A protein surface that mixes exposed hydrocarbon with positive charge poses two problems at once: a partner has to cover the nonpolar groups, and it has to do so without cutting the charged ones off from water or a counter-charge. The site considered here, on a DUF2853 family protein from Hyphomicrobiales, was of this kind, with leucine, valine and tyrosine side chains set among several lysines and an arginine. The partner was a helical minibinder of 69 residues.

Target sequence: MDHLADVKKYTSSVDEKAVQGLAKTYALVMSKADTRYVAASDPEEVTRVVENFCKKKLGRKESDADLANVVKAQCEKMKADRTKSRITVYYLIAEHFKALSMFHPK

Starting binder: SNFSSGISKREFRREVDRLIKLLEKKVGDPEVVDFVKKTMEELVKSDKPDVVRKMENYLRLIRKVLAAH

Predicted starting complex, target first:
């Protein structure tokens, strides 16, 4: 999967180092089809993204409701795609929180 | 041979547990660690004929990811 090309569909001035870092960090998760994509219409999937990525990885302290709204808003940017790459969803969330540099390799 | 060759489920679990400690240190992401644990449990429970190949391929994948970090 070409992660950079996919991210470029939904945002401008793409941070290529952050795309590389996200792909590197989550390579094992991306290896299986049923975890490669985010099902934004599934409330349990949104909750997992809030807990695992927003809270545990990004360290966000906003309420669960606020974080869920951010996750849904980023997935809405991708509504043209039936399947939403986890790398691209995570990129858009990190971009929203101005946290892309956390994923720069090194 | 197929009767005595390939990794056993016990050996697979032991090696994945060892590699998880390395993933915690080098990758440092609890979602990735949880995913690896879940995948290990699925493979250990599987009775499909290709499970040995899948276990060996999964170890190879984990080691490749660790080498890239």
């Amino acid at each position: 999967m070409d992660h950079l090309a996919d991210v470029k569909k939904y945002t401008s001035s793409v941070d290529e180092k952050a795309v590389q870092g996200l792909a590197k960090t989550y390579a094992l998760v991306m290896s299986k089809a049923d975890t490669r994509y985010v099902a934004a219409s599934d409330p349990e999937e949104v909750t997992r993204v809030v807990e695992n990525f927003c809270k545990k990885k990004l360290g966000r302290k906003e309420s669960d409701a606020d974080l869920a709204n951010v996750v849904k808003a980023q997935c809405e940017k991708m509504k043209a795609d039936r399947t939403k790459s986890r790398i691209t969803v995570y990129y858009l969330i990190a971009e929203h929180f101005k946290a892309l540099s956390m994923f720069h390799p090194k | 041979s197929n009767f005595s060759s390939g990794i056993s489920k016990r050996e697979f679990r032991r090696e994945v547990d060892r590699l998880i400690k390395l993933l915690e240190k080098k990758v440092g992401d609890p979602e990735v660690v949880d995913f690896v644990k879940k995948t290990m449990e699925e493979l250990v429970k599987s009775d499909k004929p290709d499970v040995v190949r899948k276990m060996e391929n999964y170890l190879r994948l984990i080691r490749k990811v660790l080498a890239a970090h």

All structures and binding effects described here were computed, and none was measured.

In the starting model, the binder's Leu23, Phe35, Leu61, Ile62 and Val65, drawn from its three helices, gathered around target Leu28. Binder Asp29, Glu31 and Glu42 formed salt bridges with target Lys57, Arg86 and Lys32, respectively, and the binder's C-terminal end lay against target Lys24. Each step applied one or two edits to the parent, meaning the best design up to that point, and was judged against it.

The first step changed Phe35 to Trp in the binder's second helix and was predicted to weaken binding. The phenyl ring had lain against target Leu28, Val29, Lys32 and Thr35, whereas the indole kept only Val29 and Thr35. Binder Val32 picked up a contact with target Leu28, but the larger ring probably fitted this patch less well. The starting design remained the parent.

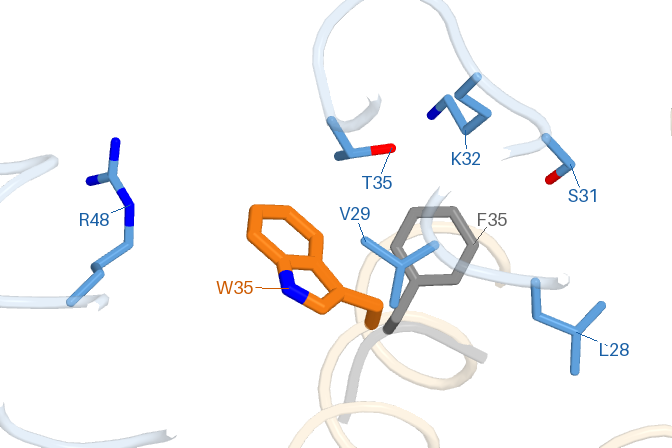
Phe35 to Trp near target Leu28, Val29, Lys32 and Thr35, with the old side chain gray, the new one orange and target residues blue. Throughout, dashed lines are the polar contacts of just the one model drawn; the description keeps to bonds found in a majority of the models.

Thr39 to Lys, one turn along the same helix, was inferior by the score. The threonine had only grazed target Lys32. Its replacement put a positive charge close to that lysine, and repulsion between the two is the likely cause.

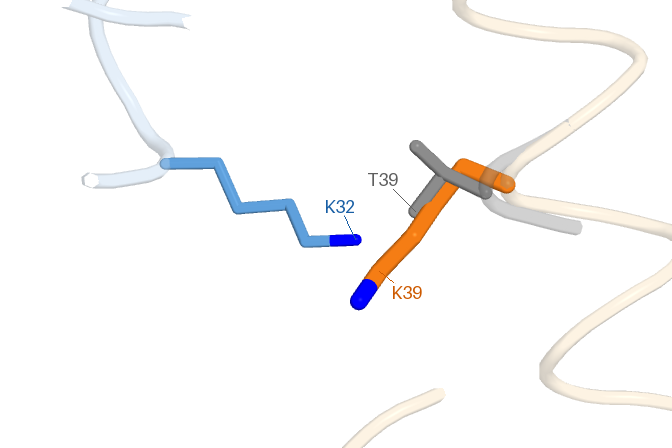
Thr39 to Lys beside target Lys32.

The third step combined Phe35 to Trp with Ile62 to Ala and was predicted to weaken binding. The indole again missed target Leu28 and Lys32, although the shortened residue 62, in the third helix, still touched Leu28. Binder Leu61 reached target Ala27, and His69 hydrogen-bonded to target Thr25, while Ala68 lost its backbone hydrogen bond to target Lys24. Trimming residue 62 did not rescue the tryptophan design.

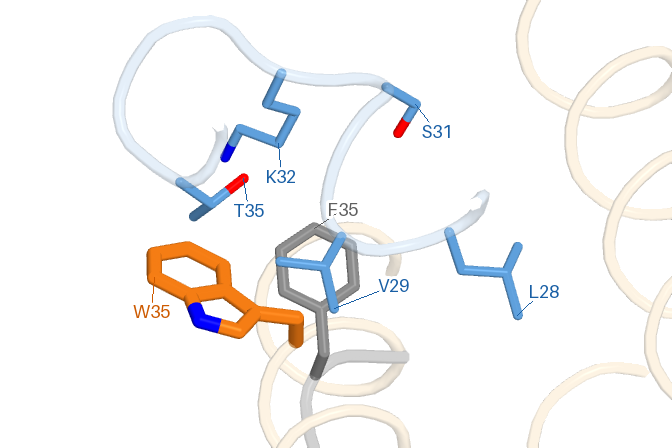
Phe35 to Trp, with target Leu28, Val29, Ser31, Lys32 and Thr35.

At the binder's C-terminus, His69 to Pro gave a design inferior by the score. Histidine had rested against target Lys24; proline hardly reached it, and the backbone hydrogen bond from binder Ala68 to that lysine disappeared. Proline restricts the conformation of the residue before it, which may have disturbed the fit of the chain end.

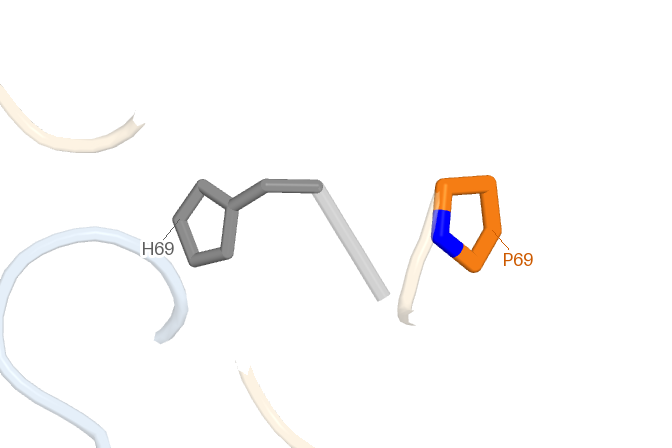
His69 to Pro, with the old binder laid onto the new pose and no target residue near enough to draw.

Glu31 to Phe, early in the second helix, left predicted binding about unchanged. The glutamate had touched target Asn52 and Tyr90, with a hydrogen bond to Tyr90 and a salt bridge to Arg86. The phenyl ring instead lay against target Tyr26, Val29, Asn52 and Arg86. Elsewhere, binder His69 gained a hydrogen bond to target Thr25, while Leu23 left target Leu28 and Ala68 lost its hydrogen bond. New packing seems to have roughly offset the lost polar bonds, and the edit was not kept.

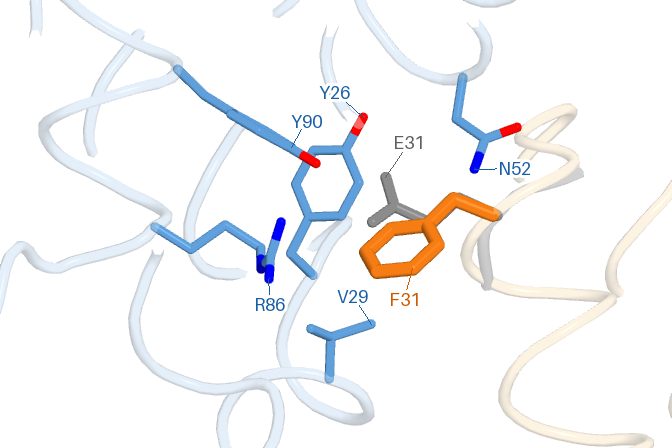
Glu31 to Phe among target Tyr26, Val29, Asn52, Arg86 and Tyr90.

The sixth step made Gly28 to Asp and Asp29 to Leu, in the loop between the first two helices, and was predicted to weaken binding greatly. No reliable placement of the binder emerged, so new contacts could not be read. In the parent, Gly28 had only brushed target Lys57, but Asp29 had touched target Thr25, Tyr26 and Lys57, hydrogen-bonding to the tyrosine and pairing with the lysine. Leucine can make neither bond. Replacing the glycine may also have strained the loop, and the two effects were not separated.

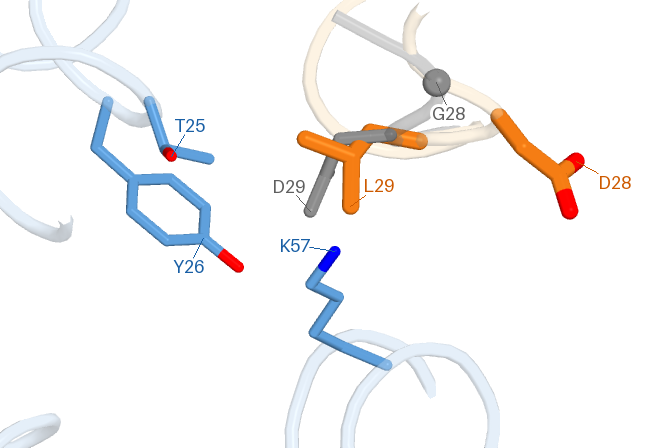
Gly28 to Asp and Asp29 to Leu, with target Thr25, Tyr26 and Lys57.

Tyr58 to Gly together with His69 to Ser was inferior by the score. The tyrosine, in the third helix, had made marginal contact with target Leu28, and the histidine had leaned on target Lys24; neither replacement held a lasting contact. Glycine also tends to destabilize helices, so either edit could have been responsible.

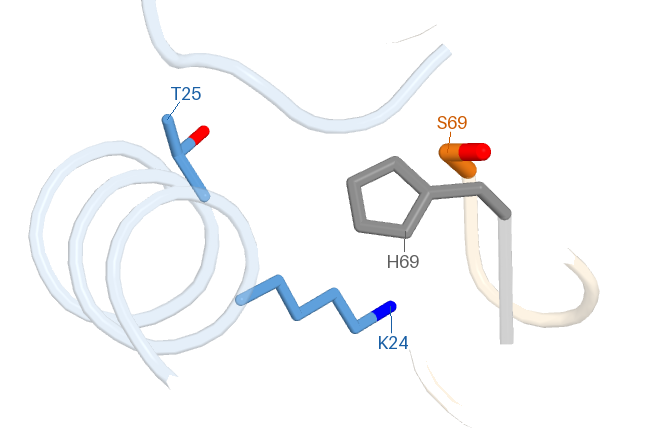
His69 to Ser near target Lys24 and Thr25.

Pairing Asp29 to Tyr with Glu42 to Gln was predicted to weaken binding severely, and the model no longer settled on a dependable complex. These edits removed the carboxylates that had paired with target Lys57 and Lys32. Losing both charges against so basic a surface was a plausible cause, though the share of each was unknown.

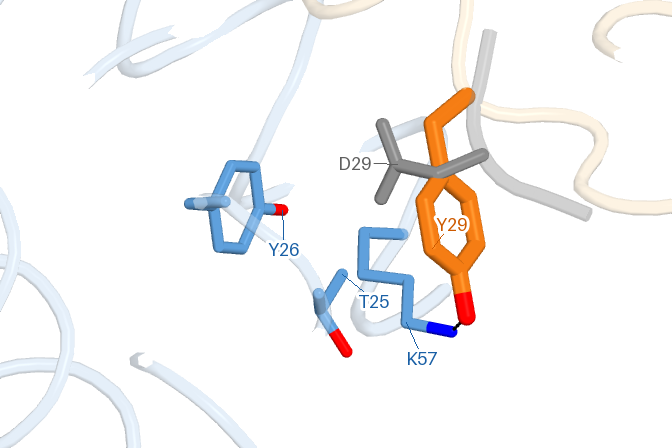
Asp29 to Tyr, with target Thr25, Tyr26 and Lys57.

The ninth step, Val27 to Trp with Phe35 to Trp, was far inferior by the score. Val27, at the end of the first helix, had lightly touched target Thr25 and Lys57. With both indoles present, the binder's position became uncertain. Since Trp35 alone had cost less, added bulk at residue 27 probably compounded the poor fit.

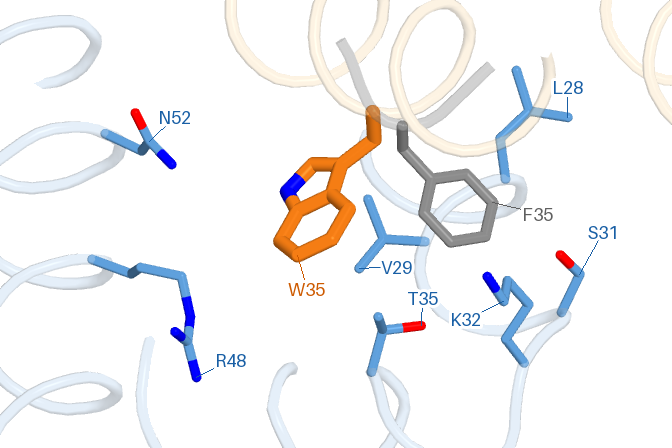
Phe35 to Trp, with target residues including Leu28, Val29, Lys32 and Thr35.

In the third helix, Val65 to Glu was predicted to weaken binding. Valine had touched target Leu28, and the longer glutamate reached both Ala27 and Leu28. Neither offers a side-chain partner for a carboxylate, so the wider contact probably came at the price of partly stripping water from a charge.

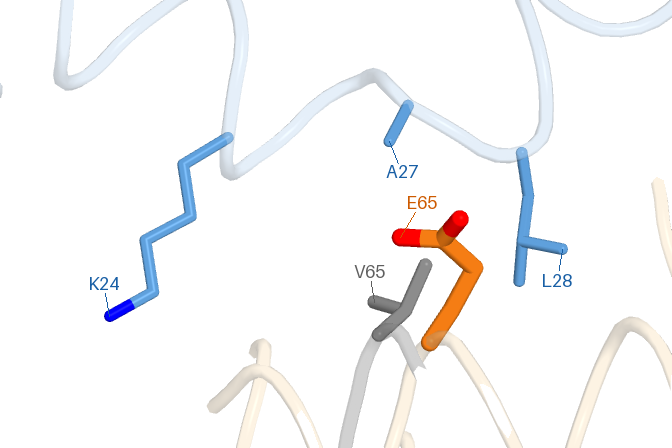
Val65 to Glu near target Lys24, Ala27 and Leu28.

Val32 to Leu, combined with Phe35 to Trp, was far inferior by the score and yielded no trustworthy binding geometry. Binder Val32 had sat against target Tyr26, one helical turn from Phe35. Enlarging both neighbors may have overcrowded this face of the helix, but the leucine was never tried alone.

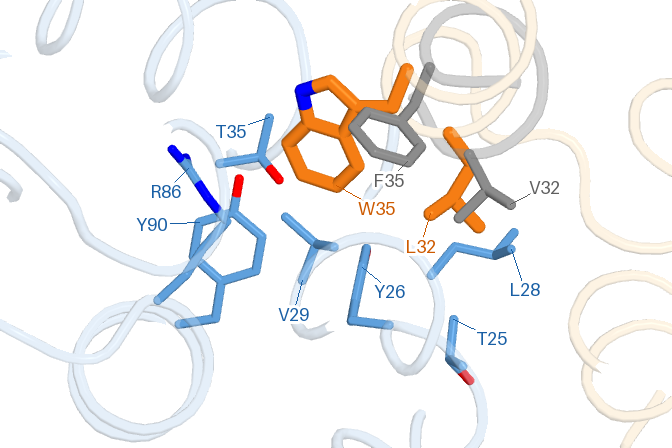
Val32 to Leu and Phe35 to Trp, with target residues including Tyr26, Leu28, Val29 and Thr35.

The twelfth step joined Gly6 to Arg with Val65 to Phe and was predicted to strengthen binding. Residue 6, in the N-terminal loop, had no persistent target contact in either form. Phe65 spread over target Thr25, Ala27 and Leu28, where valine had met only Leu28. Binder Glu31 also gained contact with target Tyr26, while Leu23 eased away from target Leu28. A broad, uncharged ring would suit this largely nonpolar patch, making Phe65 the likelier contributor, though it was not isolated. Both edits passed into the new parent.

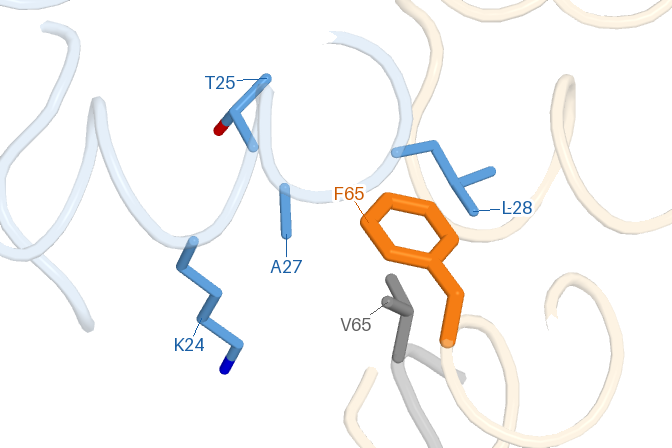
Val65 to Phe, with target Lys24, Thr25, Ala27 and Leu28.

Against that parent, Glu31 to Phe with Phe65 to Ile was inferior by the score. Isoleucine reached only target Leu28, giving up Thr25 and Ala27. Phe31 touched target Val29, Asn52 and Arg86, but lacked the glutamate's polar bonds and its contacts with Tyr26 and Tyr90. Binder Asp29 also lost its salt bridge to target Lys57, and new contacts from binder Val27, Tyr58 and His69 did not compensate. The earlier neutral result for Phe31 cast suspicion on the smaller residue 65, although the parent had changed since then.

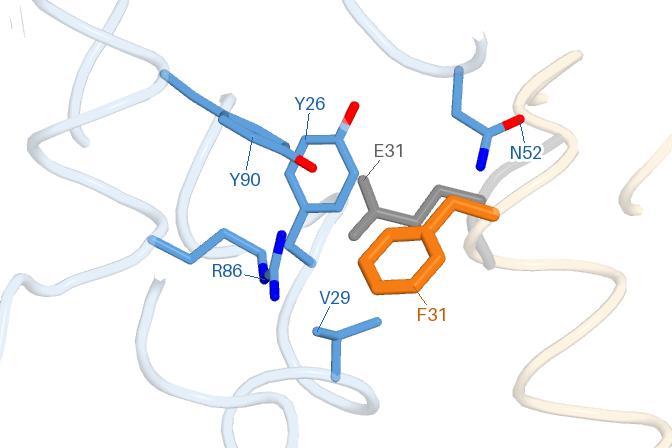
Glu31 to Phe, with target Tyr26, Val29, Asn52, Arg86 and Tyr90.

Tyr58 to Phe, which removed a single hydroxyl from the third helix, was predicted to strengthen binding. Neither ring kept regular contact with the target. Elsewhere, binder Glu42 came near the like-charged target Asp34 and Glu31 lost touch with target Asn52, so the contacts did not explain the gain. Phe58 was carried forward in the parent.

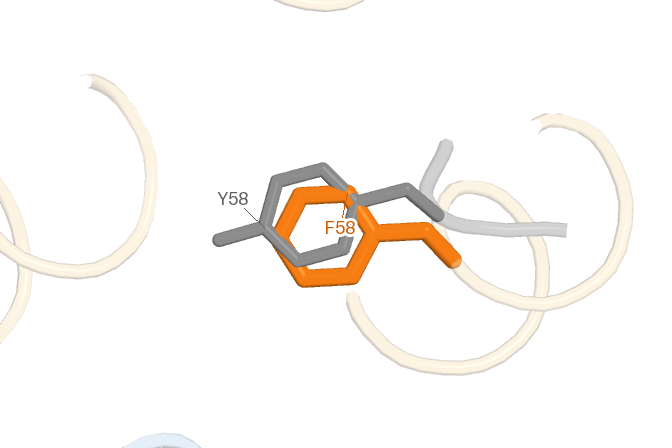
Tyr58 to Phe, with no target residue close enough to draw.

Ser4 to Ile in the N-terminal loop, made with Leu22 to Glu in the first helix, was about level with the parent by the score. Neither position engaged the target consistently before or after, in keeping with the lack of effect. The edits were not retained.

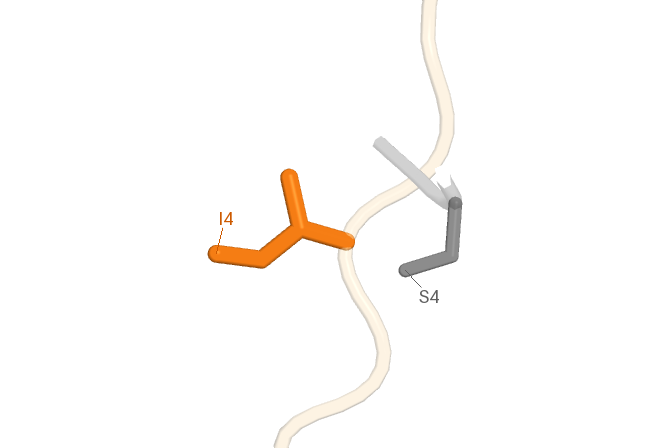
Ser4 to Ile, with the old binder laid onto the new pose and no target residue in drawing range.

Pro30 to Asp, at the start of the second helix, made little difference to predicted binding. Aspartate kept the proline's contact with target Lys56 and added a salt bridge to it, and binder Glu31 regained target Asn52. An ion pair must compete with water and may bring little net benefit. Proline stayed in the parent.

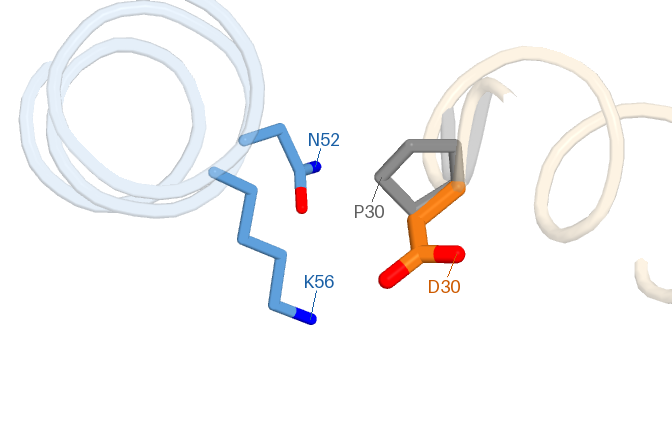
Pro30 to Asp near target Asn52 and Lys56.

Leu23 to Ile, in the first helix, was superior by the score. Both isomers only skimmed target Leu28, so the contacts left the improvement unexplained; a subtle change in packing within the binder was one possibility. The edit was kept.

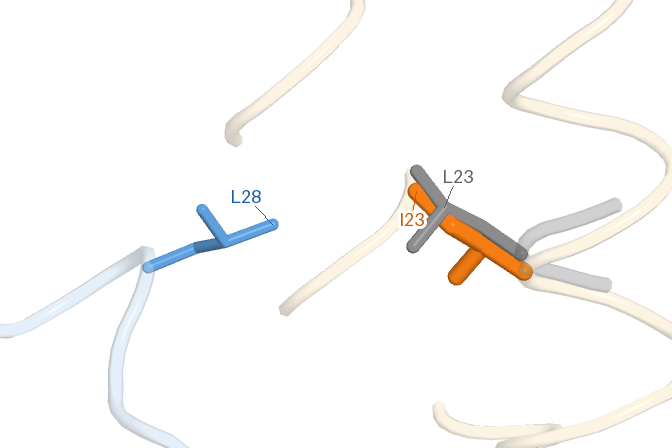
Leu23 to Ile beside target Leu28.

That design was the best overall. It carried Gly6 to Arg, Leu23 to Ile, Tyr58 to Phe and Val65 to Phe, was far superior to the start by the score, and had a confidently modelled interface.

Final binder: SNFSSRISKREFRREVDRLIKLIEKKVGDPEVVDFVKKTMEELVKSDKPDVVRKMENFLRLIRKFLAAH

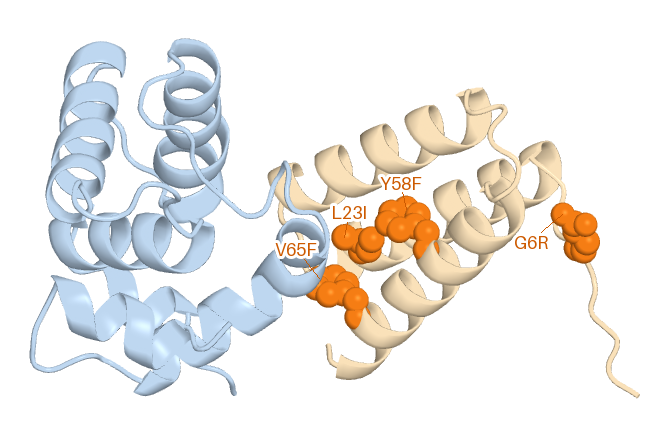
The whole final complex, with the target pale blue, the binder pale orange and the side chains that differ from the start as orange spheres.

The predictions favored a fitted nonpolar cover around target Leu28. On the binder, this meant Phe35 across target Leu28, Val29, Lys32 and Thr35, Leu61 against Leu28, and a broad, uncharged ring at position 65 spanning Thr25, Ala27 and Leu28, with the compact Val32 against target Tyr26. Binder Ile23 and Phe58 were also preferred, for reasons the contacts did not reveal.

Around that center, the favored designs met the target's positive charges with carboxylates. Binder Asp29 bonded to target Tyr26 and Lys57, and Glu42 paired with target Lys32, although both were altered only alongside other edits. Glu31 bonded to target Arg86 and Tyr90, but phenylalanine there served about as well on the starting design, and an extra acid at position 30 added nothing evident. Binder Ala68 and His69 held the chain end against target Lys24. The predictions argued against tryptophan at binder position 35, especially with more bulk at 27 or 32, and against lysine at 39, glutamate at 65, proline at 69 and edit pairs that removed Asp29.